Researcher: The target is a DUF4468 domain-containing protein from Mucilaginibacter.

Target sequence: MKFLFLSLLFLTSSPLSTRTNNRFLPAIAPPDSILAKLKASKAAIDKYVAQHPKNLIVLVKVPGKKNLVRVINEKWPDEIEYTYNIMIGQPGKVIFIDQIPYSESGDWFIEYKHYFDERGNTFAFSKEESIFDDSVKGGIVRTTLLKYFDAGFKNISQVDKLTDKDGNEIKKNKNNFNFREYKYAIYKSVKDCLDGYYINYSQLKLPL

Starting minibinder: MSRIEEQIEEAKKLVLEGDYKQASIQLDMLFNYLKKRGMDDELKELKDFVEEIGDKDDLIQVLSMFR

Folding the sequences together gives this model.
Amino acid sequence: MKFLFLSLLFLTSSPLSTRTNNRFLPAIAPPDSILAKLKASKAAIDKYVAQHPKNLIVLVKVPGKKNLVRVINEKWPDEIEYTYNIMIGQPGKVIFIDQIPYSESGDWFIEYKHYFDERGNTFAFSKEESIFDDSVKGGIVRTTLLKYFDAGFKNISQVDKLTDKDGNEIKKNKNNFNFREYKYAIYKSVKDCLDGYYINYSQLKLPL
Amino acid sequence: MSRIEEQIEEAKKLVLEGDYKQASIQLDMLFNYLKKRGMDDELKELKDFVEEIGDKDDLIQVLSMFR
């Protein structure tokens, strides 16, 4: 059901031009064919993560500690600033990193998701935020920013959504809601993302 | 009787339907919200529900606030 709502995002279908018929292998495919492949890759990663939650490597940033703490056997630290859910698709190949800041108020939830290709380039990023709001039927409003990038890290597609908890579009401006305005970074590569999050590569070498 | 009670029941429904990613998002918000407001009976009920789930390790692995 949720995949049906995702496929109903109605990514704008305006690019109608496929006039190029290249008999040679071009260095870059036309943007529409690239975007379709990137969407399929993101969907495959989302499906893999949903089907294998036990394969996630879970690291947490604890206040006052320099090194991230790995969560093993459900032994969570008492205090948490950030959680990092990391998926490895092949030995040594990170395909997905989900950063979750801790909400002390408990009335918001944010995910910053990076998706990496086989070369370690970021090909998709999403920011997803949910908040409680009594003015919306169901009491939860969600905003989603989703970006796709080509091999040069150029943003080639962007989707902005505002929905209720069931994925139904809300016809109001998201500025009418009390979403957080925290700064965040979109990293161009898995290396930059790991560095930016202070994730030591040695913490990722373990089998799943 | 309250909107929080409705959201608790919806989160339980998501768990029973096996939608663990969406459930973990809503459960994380609910755990933090209930704890901050001192709603201890509701918090205990929700924790007891999570403890009873047969596949709770899959759910708990993604719940950052299960403390």

Modeller: All structures and binding outcomes here are computed predictions, plausible but unmeasured.

Researcher: Relative to the starting design, would F66V be expected to raise or lower binding?

Modeller: Lower it, most likely. The substitution trades an aromatic ring in the binder's fourth helix for a small branched side chain. Neither version can be placed reliably on the target, so there are no contacts to explain the difference. The starting sequence remains the working design.

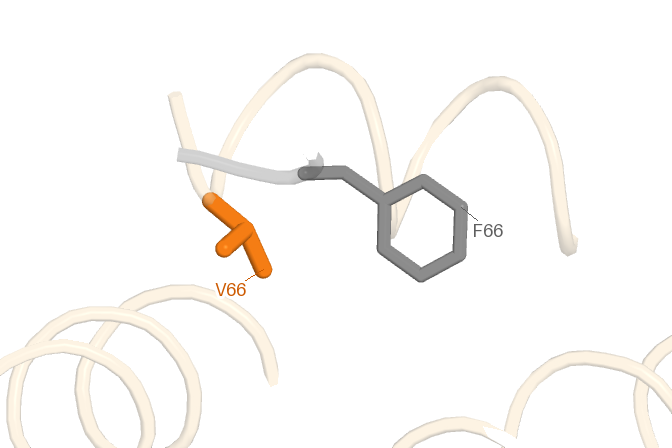
F66V, with the old side chain gray and the new one orange; target residues, blue in close-ups, are too distant to appear here. Each close-up shows one of several predicted models, with close polar atoms joined by dashes; some don't hold up in repeat predictions, and the text doesn't count them.

Researcher: True or false: N32H changes predicted binding very little.

Modeller: False; predicted binding improves, and N32H enters the working design. With asparagine, the binder has no dependable placement. With histidine, this position on helix 2 rests against target Y102 and G106 and hydrogen-bonds to the backbone of target S103. A compact ring that carries its own hydrogen-bonding nitrogens seems to suit this target loop.

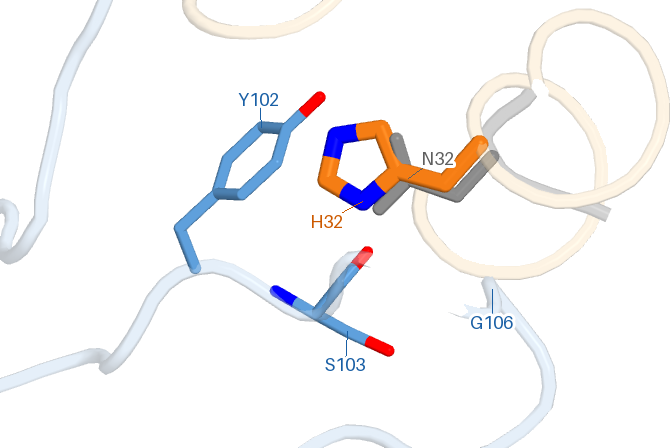
N32H beside target Y102, S103 and G106.

Researcher: Is binding preserved in the H32F variant?

Modeller: No, it is predicted to fall sharply, and the binder's placement becomes uncertain. Phenylalanine keeps a flat ring that might lie against target Y102, but it is larger and cannot form histidine's hydrogen bond to the target S103 backbone. Aromatic character alone is apparently insufficient.

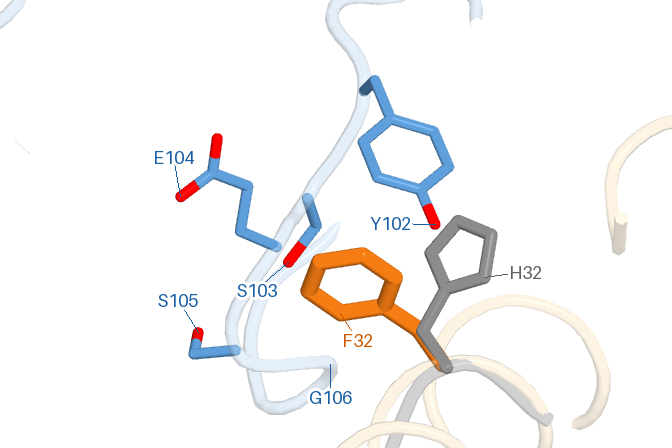
H32F overlaid on the earlier pose, with target residues Y102 through G106.

Researcher: Is the R67M variant a poorer binder than the working design?

Modeller: Yes, a much poorer one in the prediction. R67, the binder's last residue, only grazes target W76 and D78, yet with methionine no reliable complex emerges. Losing a positive charge near the acidic D78 may matter, though such light contacts hardly explain so large a drop.

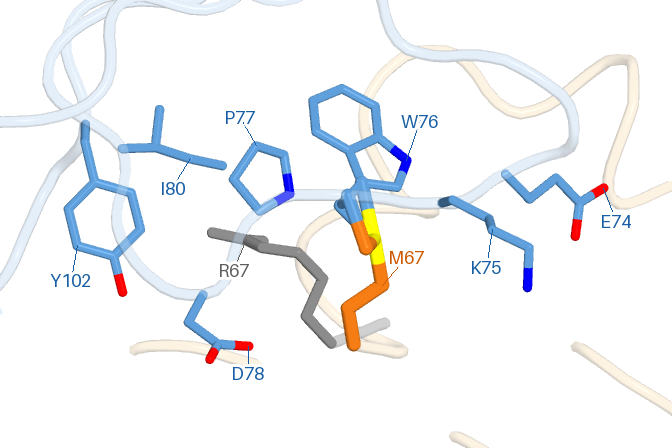
R67M near target E74, W76, D78 and Y102.

Researcher: Would Q7M be expected to strengthen or weaken binding?

Modeller: Weaken it greatly, most likely. Q7, on the binder's first helix, lies against target F132 and hydrogen-bonds to the backbone of target G138. Methionine has similar reach but lacks the amide, and the variant has no clear position on the target. That suggests the polar tip helps locate helix 1.

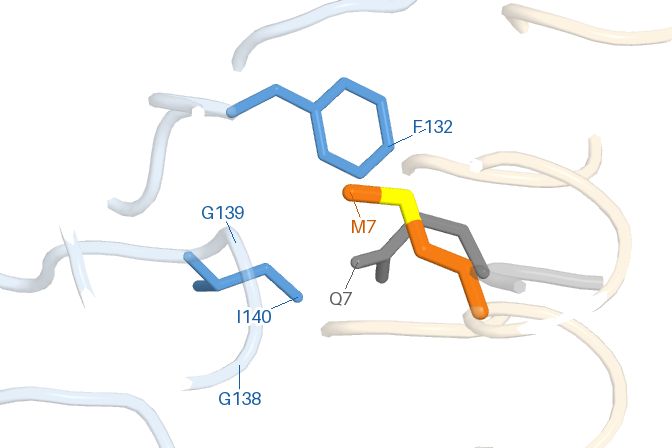
Q7M with target F132, G138, G139 and I140.

Researcher: True or false: D28E makes little difference to binding.

Modeller: False; modelled binding deteriorates badly. D28 on binder helix 2 sits against target F109, and with glutamate the docking is uncertain. Both side chains are negative, so the likelier trouble is the extra methylene, which may not fit beside that ring.

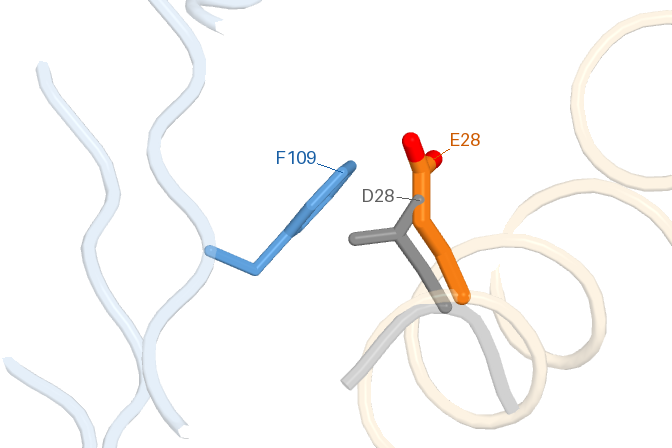
D28E next to target F109.

Researcher: Does binding hold up in the Q7K variant?

Modeller: No, it is expected to be much reduced, with no trustworthy arrangement of the complex. Lysine can donate hydrogen bonds, but it is longer than glutamine and charged. Since methionine also fares badly, the site by target F132 and G138 seems to prefer a neutral amide.

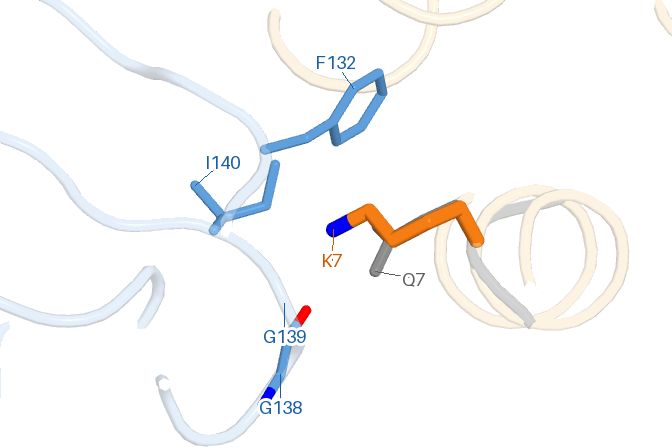
Q7K overlaid on the earlier pose, near target F132 and G138 through I140.

Researcher: Does the H32Y variant bind more poorly than the working design?

Modeller: Yes, far more poorly, as computed. Histidine's fit against target Y102, S103 and G106 gives way to an unresolved placement. Tyrosine offers both a ring and a hydrogen-bonding group, but its hydroxyl lies much farther out than histidine's nitrogens, probably too far to serve the same backbone site.

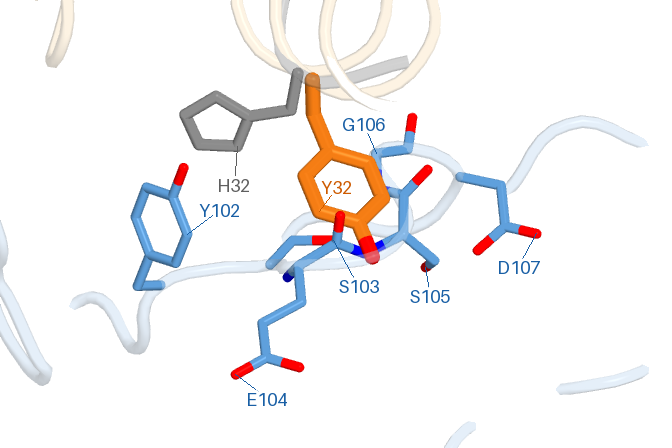
H32Y overlaid on the earlier pose, with target residues Y102 through D107.

Researcher: Should we expect R67E to raise or lower binding?

Modeller: Lower it substantially, the prediction says. Arginine brushes target W76 and D78, whereas the glutamate variant cannot be positioned with confidence. Repulsion from D78 is conceivable, but neutral methionine also does badly, so the loss of arginine is the simpler inference.

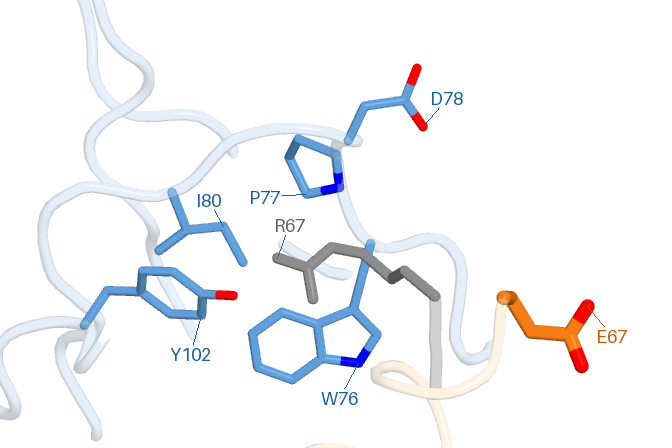
R67E near target W76, P77, D78, I80 and Y102.

Researcher: True or false: D57K leaves binding nearly as it is.

Modeller: False; predicted binding improves greatly, and D57K joins N32H in the working design. In a binder loop, D57 forms a salt bridge with target K54 but also sits close to the like-charged target E74. Lysine gives up the bridge and only skims K54. Elsewhere, binder K36 gains packing and a salt bridge with target E104. Relief of the repulsion, together with that new pairing, may outweigh the lost bridge.

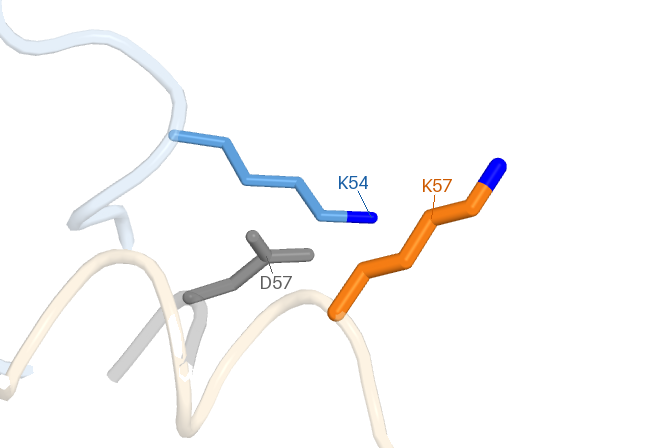
D57K beside target K54, with the old binder overlaid on the new pose.

Researcher: Is binding preserved with R67S?

Modeller: No, it drops steeply in the prediction. In the current working design, R67 lies against target W76, while serine makes no lasting contact. Binder Q61 picks up contacts with target W76 and N85, but binder K36 loses its packing on target E104. Arginine's long, flat-ended cation suits a tryptophan ring, which could explain why methionine, glutamate and serine all fall short.

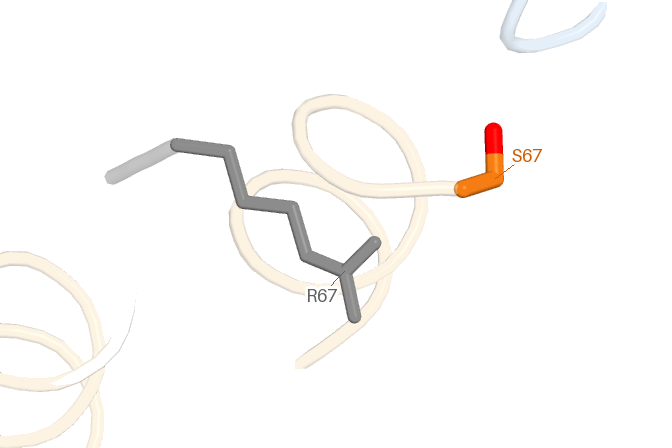
R67S, with no target residue near enough to be drawn.

Researcher: Is the Q61Y variant a poorer binder than the working design?

Modeller: No, it is predicted to be about equivalent. Q61, in a binder loop, rests on target K54, whereas tyrosine just reaches target N85. The larger ring appears to be tolerated without finding much to pack against. The working design keeps glutamine.

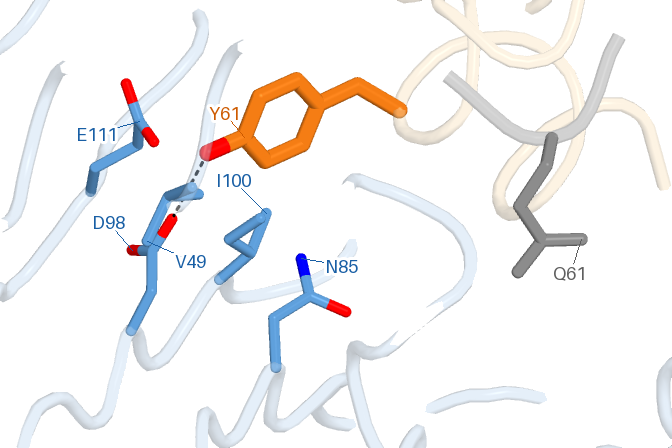
Q61Y among target V49, N85, D98, I100 and E111.

Researcher: Would R37P be expected to raise or lower binding?

Modeller: Lower it a great deal, most likely. R37 on binder helix 2 hydrogen-bonds to the backbone of target S105, and proline holds no consistent contact. The neighbouring K36 also loses its packing and salt bridge with target E104, while binder I60 shifts from target E74 to K54. Proline lacks a backbone amide hydrogen and may distort this part of the helix, spreading the damage beyond its own position.

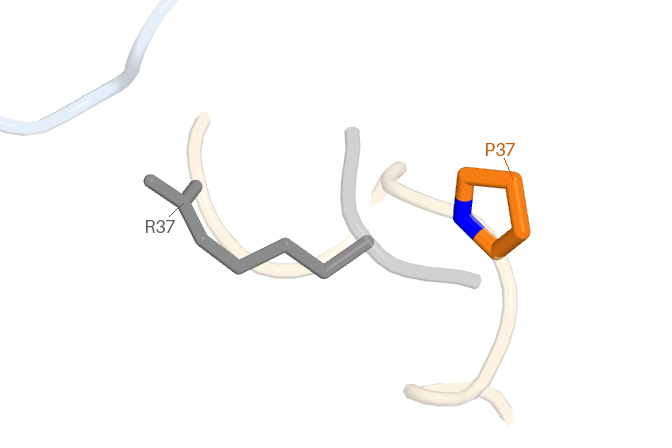
R37P, with no target residue within drawing range.

Researcher: True or false: Q61E has very little effect on binding.

Modeller: False; computed binding deteriorates severely. Glutamate still lies against target K54, as glutamine does, but binder K21 loses its salt bridge with target E111, and binder K57 comes near the like-charged K54. New packing of binder Q7 on target G139 and binder M29 on target I140 does not appear to compensate. Since neutral tyrosine is tolerated here, the added charge may be what unsettles the interface.

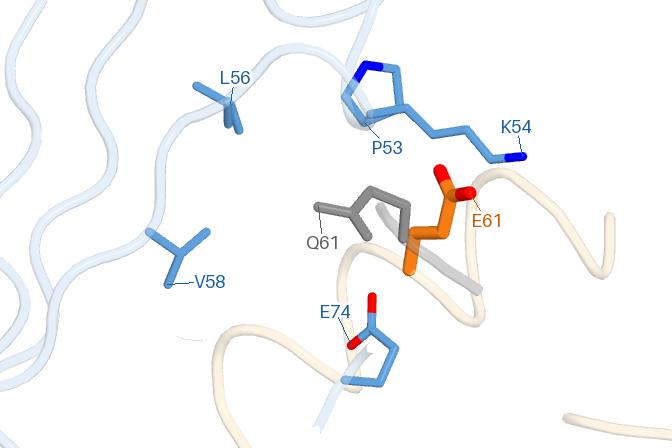
Q61E with target P53, K54, L56, V58 and E74.

Researcher: Is binding preserved in the Q22E variant?

Modeller: Preserved and improved, according to the prediction, so Q22E is carried into the working design. On binder helix 2, glutamine's hydrogen bond to target R142 becomes a salt bridge. Glutamate has nearly the same shape, so it plausibly adds attraction without needing more room. Binder M29 also gains packing on target I140, and binder Q61 on target I100, while binder I60 loses its packing on target E74.

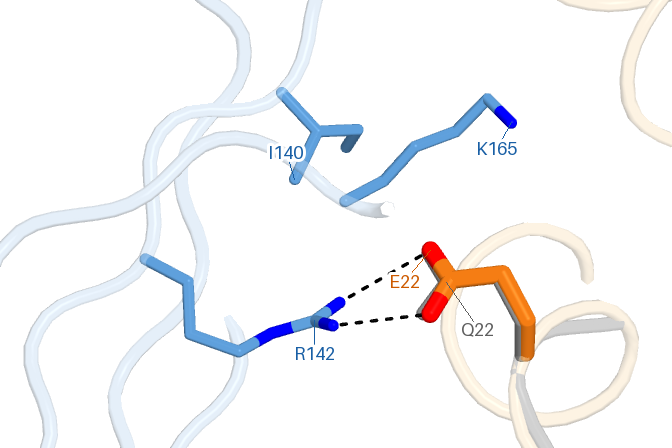
Q22E beside target I140, R142 and K165.

Researcher: Is the H32M variant a weaker binder than the working design?

Modeller: Yes, it is modelled as far weaker. Methionine lies against target Y102, E104 and G106, but histidine's hydrogen bond to the target S103 backbone is gone. Binder K36 and Q61 lose their packing on target E104 and I100 respectively, although binder I60 regains target E74. Broader contact at position 32 seems a poor replacement for a well-placed polar ring.

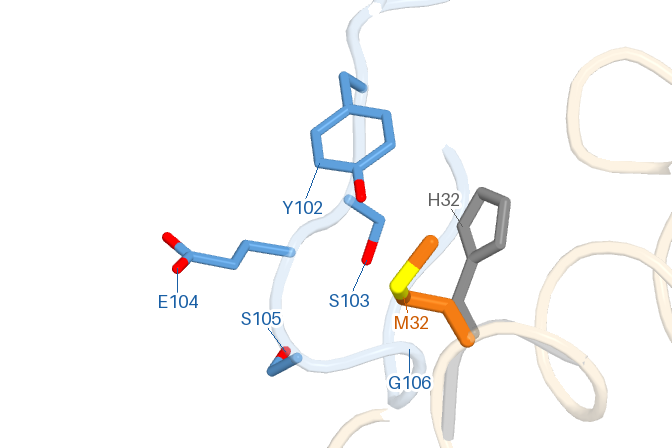
H32M against target residues Y102 through G106.

Researcher: Would I60W be expected to raise or lower binding?

Modeller: Neither; predicted binding stays about the same. I60, in a binder loop, makes only glancing contact with target A50 and P53, and tryptophan finds no stable partner. Binder D58 gains packing on target P53, while binder Q61 loses it on target I100. Position 60 looks peripheral, and isoleucine stays.

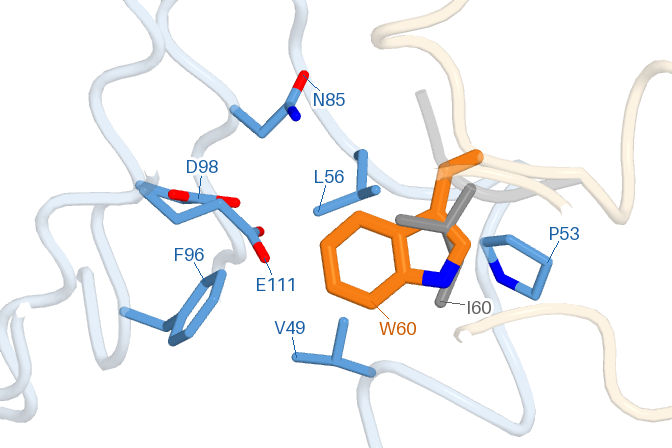
I60W near target V49, P53, L56, N85 and F96.

Researcher: True or false: Y33H hardly changes binding.

Modeller: False; binding is predicted to deteriorate. Y33 on binder helix 2 contacts target G106 and F132. Histidine keeps G106 and adds a hydrogen bond to target D107, but loses F132. Binder R37 gains a salt bridge with D107 and binder D58 meets target P53, while binder M29 loses its packing on D107. The larger ring's contact with F132 may be worth more than the new polar interactions, and tyrosine stays.

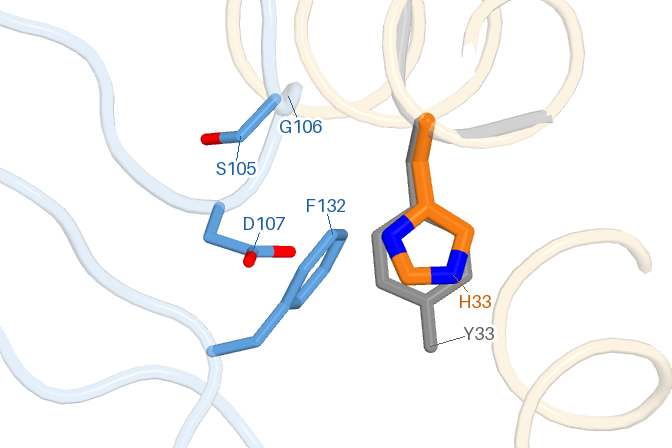
Y33H with target S105, G106, D107 and F132.

Researcher: Which design ranks best overall?

Modeller: The one carrying Q22E+N32H+D57K, which is predicted to bind far better than the start.

Its sequence: MSRIEEQIEEAKKLVLEGDYKEASIQLDMLFHYLKKRGMDDELKELKDFVEEIGDKKDLIQVLSMFR

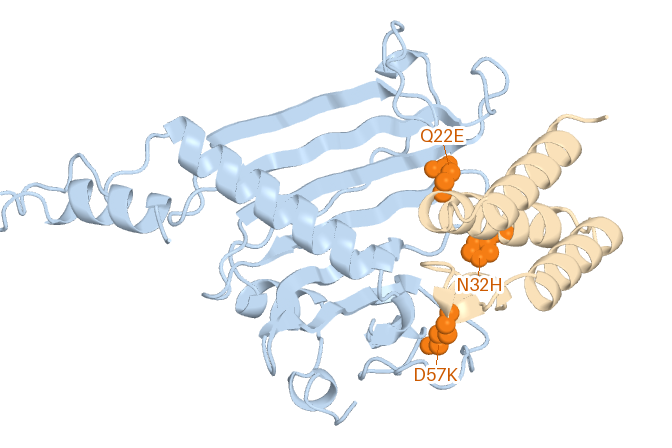
The final complex, with the target pale blue, the binder pale orange and the Q22E+N32H+D57K side chains as orange spheres.

Researcher: What does this target want from a binder?

Modeller: The predictions favor an interface carried by binder helix 2. Its I25, D28, M29, L30 and Y33 cover a largely hydrophobic patch around target F109, F132 and I140, although I25, M29 and L30 are not tested by substitution. Aspartate is preferred to the longer glutamate at 28, and tyrosine to histidine at 33.

Around that patch, they favor polar side chains that reach the backbone of target loops: binder H32 to S103, R37 to S105 and, from helix 1, Q7 to G138. Complementary charges complete the surface, with binder E22 paired to target R142, K36 to E104 and K21 to E111, plus the untested pairs of binder R3 with D134 and E10 with K165. Toward the binder's C terminus, the preferences are lysine over aspartate at 57, a neutral side chain at 61 and arginine at 67, even though R67 is not among the final design's firm contacts.

On the binder, the predictions argue against phenylalanine, tyrosine or methionine at 32, methionine or lysine at 7, proline at 37 and negative charge at 57, 61 or 67. Extra aromatic bulk at 60 or 61 is tolerated but brings no expected gain.